# Side-chain swaps in a minibinder against D,D-heptose 1,7-bisphosphate phosphatase

A leucine sits amid the mostly polar residues of a surface loop in D,D-heptose 1,7-bisphosphate phosphatase from Cytophagales. That loop and a neighbouring helix formed the site for a 73-residue helical minibinder.

Target sequence: MNKAIFLDRDGVINVERGKYTFKPEDFTIEAGVKEALEILKKNGYVTVVITNQAGIAKGIYTKEDVEACHAKMHKELPGLIDDVFYAPHYPPISESLGRKPDSLLFERALALYNVDPQQSWMVGDNDRDLVPARKLGMHTVGIGAVERFHSADACVSSLLEAVTSIILK

Starting binder: MSRLTEEEREFLREMRRYARKVPGRMGPALRRFIRRVERKLLRLAKSKSPKERRRRIIRDFRDEFEELVKDYR

Here is the predicted structure of the unmutated complex.
């Protein structure tokens, strides 16, 4: 079975802006992310991004907008992210089992990549992102102040710190 | 006792037929998804939800199901 790193997008891969990021020019890769992912790939991790994109259901942006940002992400991080799953749903408007904290997209990735959750991690900047991974038996890292998390095994300030200080020690 | 429409019953049967053909660990994940969809549809039926809302919910879950299985079609 494979080991994997699951990643939130906004606030982990790209800079969190405090508002919807749907234009490629607003999609900026966080400092240290490329290095962190290179280390993870060198160490044999499957890398999967799982992100809620409620702006699609809200009519603020389109599937095509999201995919344009993801094309930029792959261009800047070539070969470093194995898959990206996004949930376009928003509960007041649409029904979904794929929107975090529901675990469906994690379960899809576990099956598709034959992942052992006990050798795997989720890194997120919101406790909602960590809940489904922890429920499935993965280890968890929160990016941010420890007070913001109930489901994190450790808290750090960046993905690079998560990789070097927690995941790989 | 089911109070599902024929459209809702056919949607569930369609998903179940497909889930039986999917290999490996994805099979159980799809079966869990189908059970949760069925529970939601039954709750809406019991609450006398409008037919248009129930049809919209089928469309939403169909879209989600199609995405889940696209690599196995």
């Amino acid at each position: 079975m494979n080991k994997a790193i699951f990643l939130d997008r906004d606030g982990v891969i790209n800079v969190e802006r405090g508002k919807y990021t749907f234009k490629p020019e607003d999609f900026t890769i966080e400092a240290g992310v490329k290095e962190a992912l290179e280390i993870l790939k060198k160490n044999g991790y499957v890398t999967v991004v799982i992100t809620n994109q409620a702006g699609i259901a809200k009519g603020i942006y389109t599937k095509e907008d999201v995919e344009a940002c993801h094309a930029k992400m792959h261009k800047e991080l070539p070969g470093l992210i194995d898959d990206v799953f996004y949930a376009p749903h928003y509960p007041p408007i649409s029904e979904s089992l794929g929107r975090k904290p529901d675990s469906l997209l994690f379960e899809r990735a576990l099956a598709l990549y034959n992942v052992d959750p006990q050798q795997s991690w989720m890194v997120g900047d919101n406790d909602r992102d960590l809940v489904p991974a922890r429920k499935l038996g993965m280890h968890t890292v929160g990016i941010g102040a420890v007070e913001r998390f109930h489901s994190a095994d450790a808290c750090v300030s960046s993905l690079l710190e998560a990789v070097t200080s927690i995941i790989l020690k | 006792m089911s109070r599902l429409t024929e459209e809702e019953r056919e949607f569930l049967r369609e998903m179940r037929r497909y889930a039986r053909k999917v290999p490996g660990r994805m099979g159980p994940a799809l079966r869990r998804f189908i059970r949760r969809v069925e529970r939601k549809l039954l709750r809406l039926a019991k609450s006398k939800s409008p037919k248009e809302r129930r049809r919209r919910i089928i469309r939403d879950f169909r879209d989600e199901f199609e995405e889940l299985v696209k690599d196995y079609r």

All structures and outcomes here came from prediction, with no affinity measured. Each mutant was compared with the parent, the best design up to that point. Swaps always refer to binder residues.

## F61Y

F61, on the binder's third helix, lay against the target's E95, S96 and L97, the loop leucine. Tyrosine was predicted to be tolerated, and the parent was retained. The new ring kept E95 and L97 but left S96, suggesting that the added hydroxyl offered no net benefit.

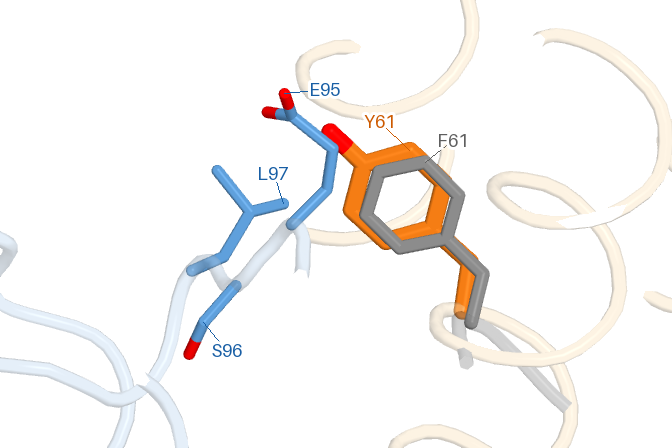
F61Y beside target E95, S96 and L97, with the old side chain gray, the new one orange and target residues blue. Dashes in these pictures mark polar contacts in a single prediction; the text counts only contacts that most of the models share.

## M26I, E64A and L68I

M26 touched target R108 and A111, E64 hydrogen-bonded to target S96 and the backbone of L97 and G98, and L68 rested on target L104 and R108. The mutant was far inferior by the score. It could not be placed reliably on the target, so lost hydrogen bonds and poorer packing were only possible explanations.

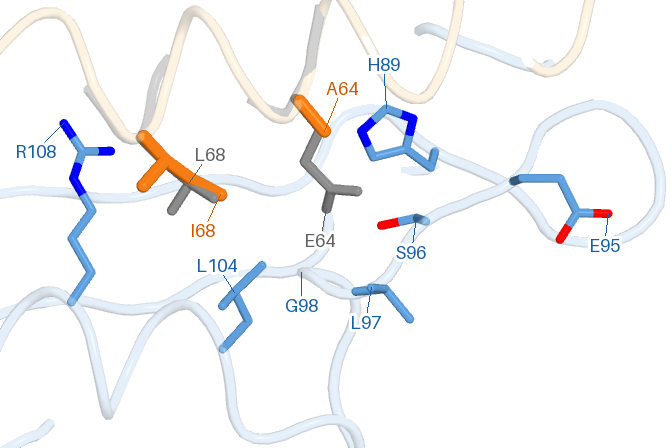
E64A and L68I laid onto the parent's pose, with target H89, E95 to G98, L104 and R108.

## F11L, A29V and F33Q

F11 had no consistent target contact, A29 grazed target E107, and F33 covered target L97 and L104. Together the swaps were predicted to be advantageous, and this mutant became the parent.

V29 now packed against E107, while Q33 kept both leucine contacts. Elsewhere, binder R25 and R56 gained hydrogen bonds to the target backbone, although R36 lost its salt bridge to target D102. Valine may have filled spare room, but no swap could be credited individually.

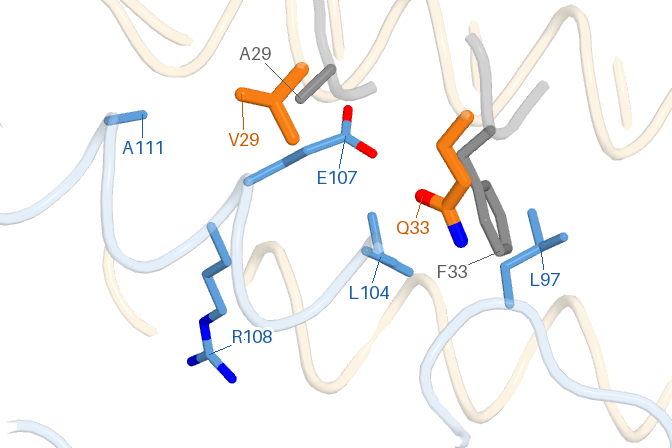
F33Q and A29V with target L97, L104, E107, R108 and A111.

## I57S

I57, on the third helix, leaned against target E95. Serine was predicted to stabilize the complex greatly and was carried forward in the new parent.

S57 still touched E95 and added a hydrogen bond to its backbone. Binder V37 reached target L97, L44 reached E95, and R53 bonded to the backbone of target P91, while a few other contacts lapsed. A small polar side chain probably let the binder settle more closely against the loop.

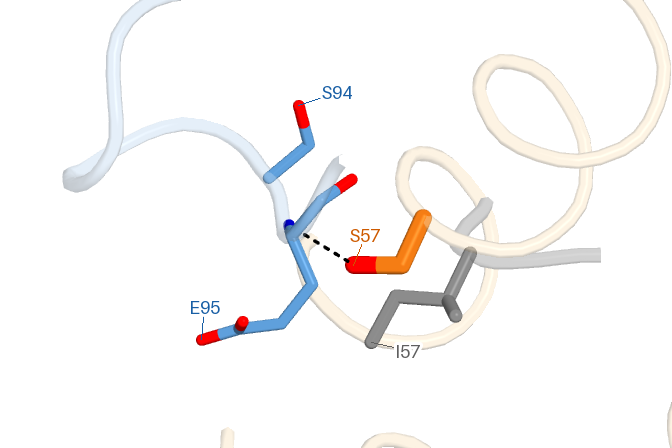
I57S beside target S94 and E95.

## R32Y, K40E and E67D

All three original residues formed salt bridges with the target: R32 with E107, K40 with E95 and D102, and E67 with R108. The mutant was predicted to bind far worse, and its binding position was uncertain. Placing glutamate between two acidic residues plausibly caused repulsion, though the other swaps may also have cost salt bridges.

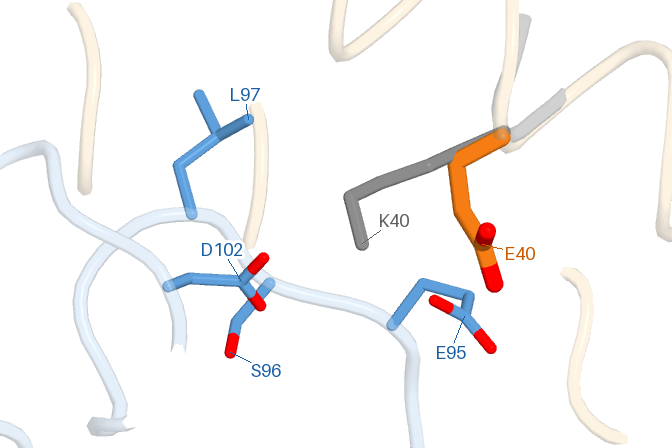
K40E overlaid on the parent's pose, with target E95, S96, L97 and D102.

## R53M, S57T and D71L

R53 bonded to the backbone of target P91 and P92, touched I93 and S94, and paired with E95. S57 held the E95 backbone, and D71 skimmed target R108 and L112. This combination was predicted to be damaging.

T57 preserved its hydrogen bond and L71 packed against L112, but M53 retained only S94. Losing arginine's polar contacts may have outweighed the added hydrophobic one.

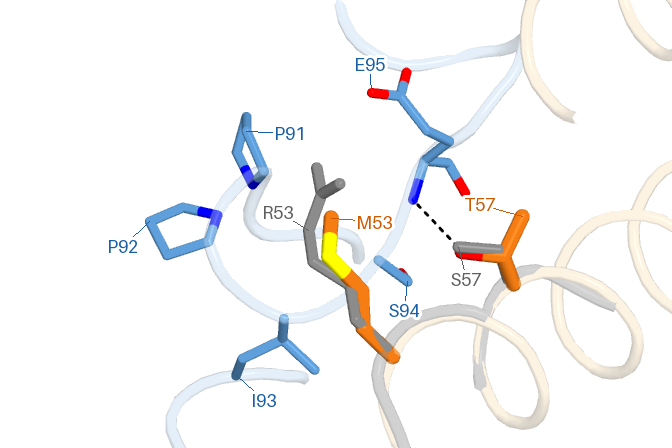
R53M and S57T along target P91 to E95.

## S57Y

S57 sat against target E95 and bonded to its backbone. Tyrosine here was predicted to destabilize the complex severely. Y57 still hydrogen-bonded to E95, but no longer to its backbone. Like the original isoleucine, it was probably too bulky for a close fit.

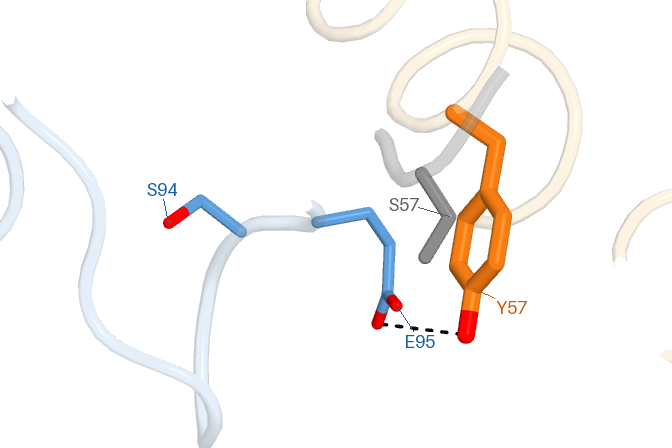
S57Y beside target S94 and E95.

## Q33L, R56I and E67M

In the current parent, Q33 touched target L97 and L104 and hydrogen-bonded to E107. R56 lay along target I93 and S94, and E67 paired with target R108. By the score, the mutant was much inferior.

L33 kept the leucines without the hydrogen bond, I56 kept only S94, and M67 packed against target L105 and R108. Hydrophobic contact apparently did not repay the polar interactions surrendered.

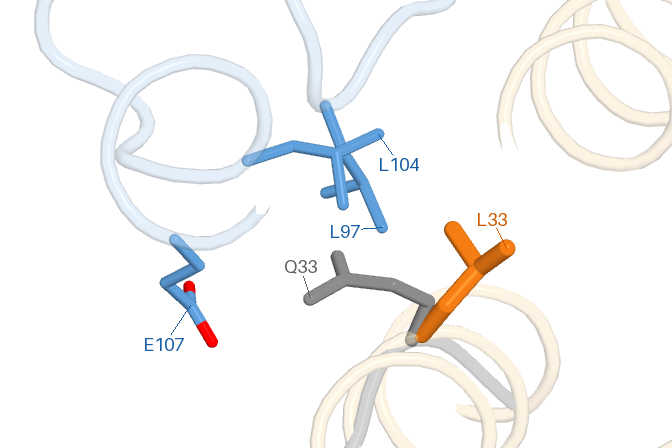
Q33L with target L97, L104 and E107.

## Q33M

Here Q33, which spanned target L97, L104 and E107, was swapped alone. Methionine was predicted to be tolerated, and the parent kept glutamine. M33 held both leucines without bonding to E107. That bond therefore seemed dispensable, making its loss an unlikely explanation for the previous result.

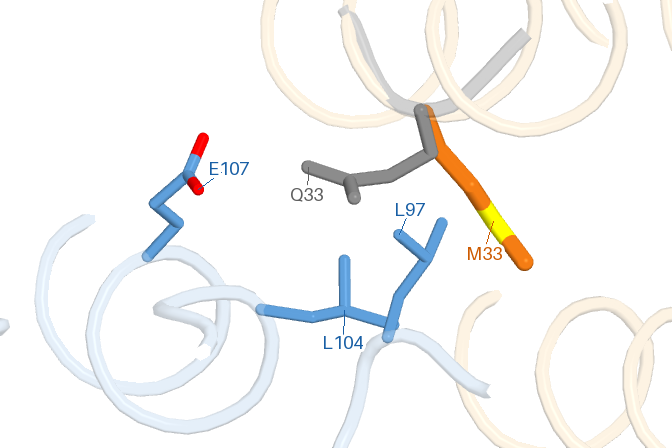
Q33M with target L97, L104 and E107.

## F61Y in the S57 parent

F61 still contacted target E95, S96 and L97. This time, the tyrosine mutant was predicted to bind worse. Y61 lost L97, and binder L68 lost target L104. The remodelled interface may have had less room for a hydroxyl, a reminder that a swap's effect can depend on its parent.

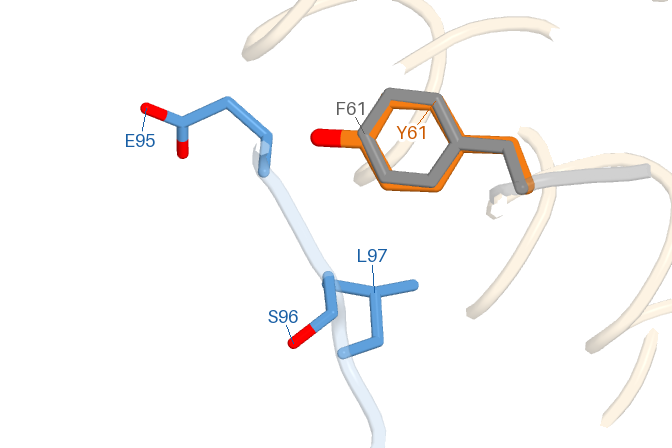
F61Y with target E95, S96 and L97.

## L68V

L68, late in the third helix, touched target L104 and R108. Valine left predicted binding about the same and was not adopted. The shorter side chain reached only R108. Binder Q33 also covered L104, which perhaps softened the loss.

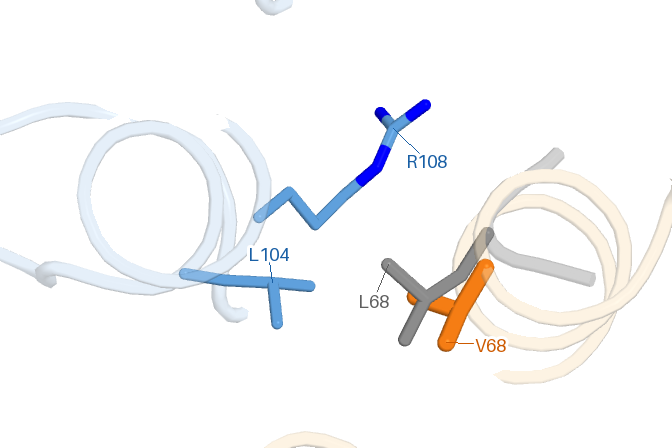
L68V with target L104 and R108.

## K70W

K70 placed a positive charge near the likewise positive target R108. Tryptophan was predicted to be highly damaging, despite removing that apparent repulsion. W70 found no lasting target partner, and binder D60 lost its hydrogen bond to target H89. The contacts did not explain so large an effect.

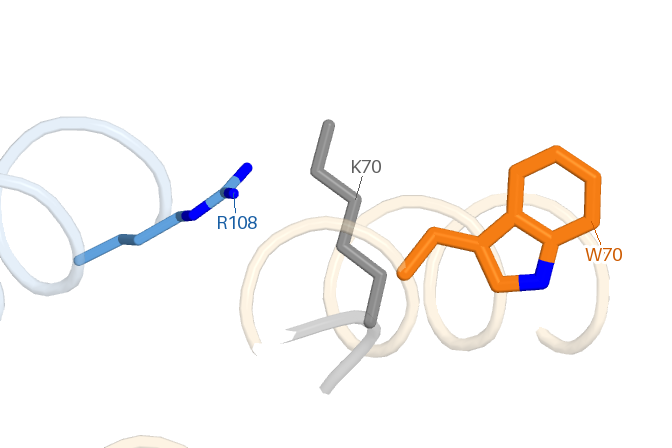
K70W with target R108.

## R56L, K70R and D71N

R56 rested on target I93 and S94, K70 was near target R108, and D71 brushed R108 and L112. The swaps were predicted to destabilize the complex greatly.

L56 and N71 made only glancing contacts, and R70 made no steady ones. Binder E67 also lost its salt bridge to R108. Weakened contacts at two places along the third helix may have added up.

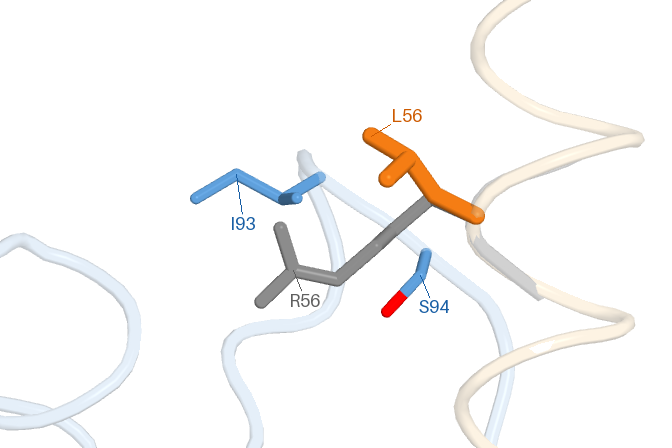
R56L beside target I93 and S94.

## R25T, R53K and E67Q

R25, in a binder loop, bonded to the backbone of target A111 and touched N114. R53 spanned target P91 to E95, and E67 paired with target R108. The result was inferior by the score.

T25 lost steady contact, and Q67 scarcely reached R108. K53 kept the P91 bond but lost P92 and E95, suggesting that lysine could not replace arginine's several hydrogen-bond donors. Any of these losses could have contributed.

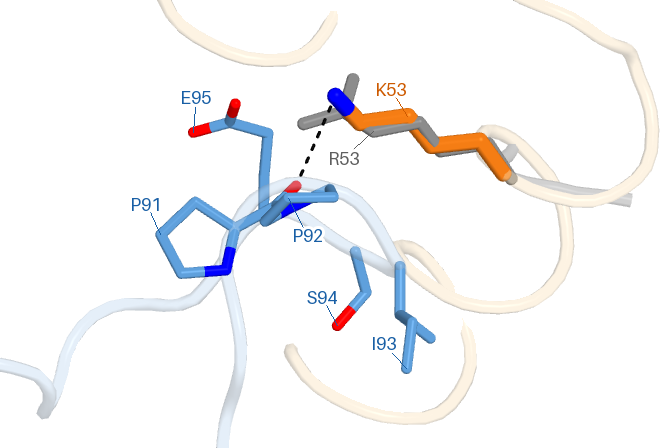
R53K along target P91 to E95.

## R25Q, S57Y and F61Y

R25 and S57 bonded to the target backbone at A111 and E95 respectively, while F61 covered target E95 to L97. Predicted binding was far worse for this mutant.

Q25 and Y57 lost those bonds, Y61 touched only L97, and binder R53 released the backbone of target P91 and P92. Each tyrosine had been unfavorable alone in this parent, so crowding at the loop was a plausible cause.

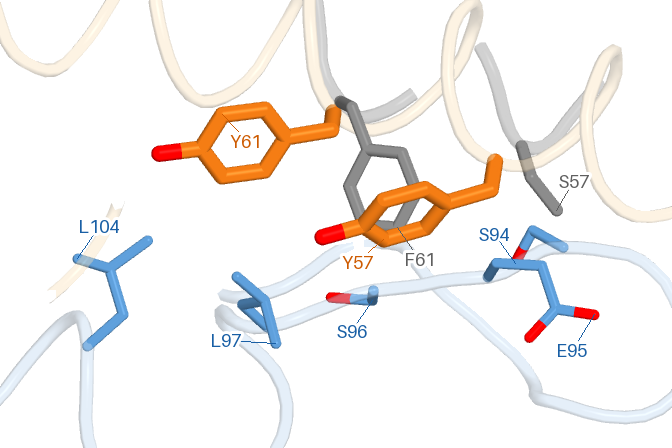
F61Y and S57Y with target S94 to L97 and L104.

## R25N, R53H and E64R

R25 contacted target A111 and N114, R53 ran along target P91 to E95, and E64 hydrogen-bonded to target H89 and the backbone of L97 and G98. These swaps were predicted to be very damaging.

N25 lost N114, H53 lost P92 and E95, and R64 touched only target L104. Arginine cannot accept hydrogen bonds as glutamate does, which probably explained its departure from the loop, though its share of the outcome was unknown.

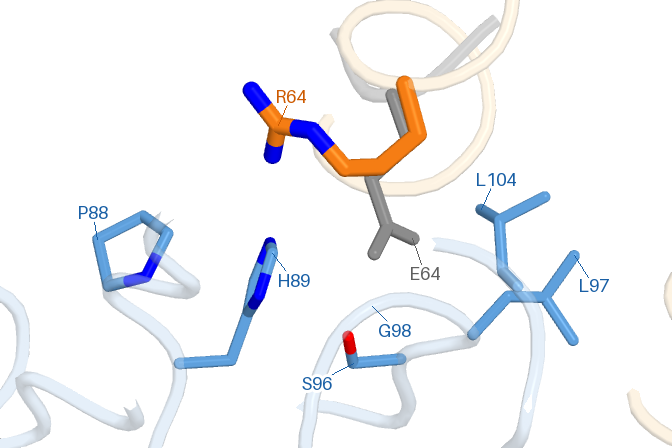
E64R with target P88, H89, S96 to G98 and L104.

## The final design

The best design carried F11L, A29V, F33Q and I57S. It had a confidently modelled interface and was predicted to bind far better than the start.

Final sequence: MSRLTEEERELLREMRRYARKVPGRMGPVLRRQIRRVERKLLRLAKSKSPKERRRRSIRDFRDEFEELVKDYR

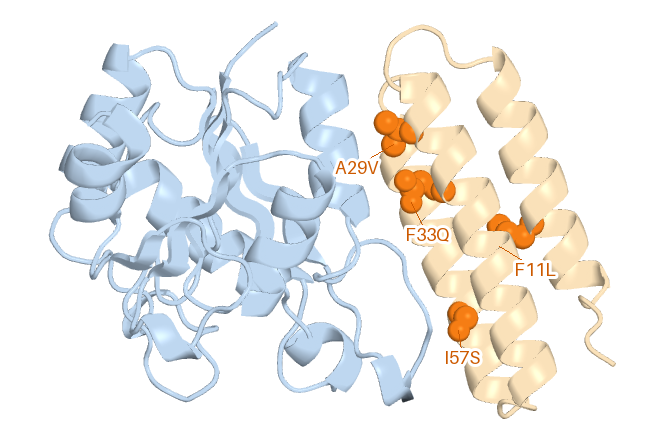
The final complex, with the target pale blue, the binder pale orange and side chains that differ from the start as orange spheres.

## What this target wants from a binder

The predictions favored a close, hydrogen-bonded fit to the target stretch from H89 to G98. The clearest evidence was at binder position 57, where small, polar serine far surpassed isoleucine and tyrosine. Combined swaps suggested, less directly, keeping arginine at 25, 53 and 56 and glutamate at 64. They also supported complementary charges, with binder K40 facing target E95 and D102, R32 facing E107, and E67 facing R108.

Around target L97 and L104, the predictions favored phenylalanine at binder position 61 and accepted glutamine or methionine at 33 and leucine or valine at 68. They argued against bulk at 57 and tryptophan at 70 and, more tentatively, against reversing the charge at 40 or 64 or trading polar contacts for hydrophobic ones.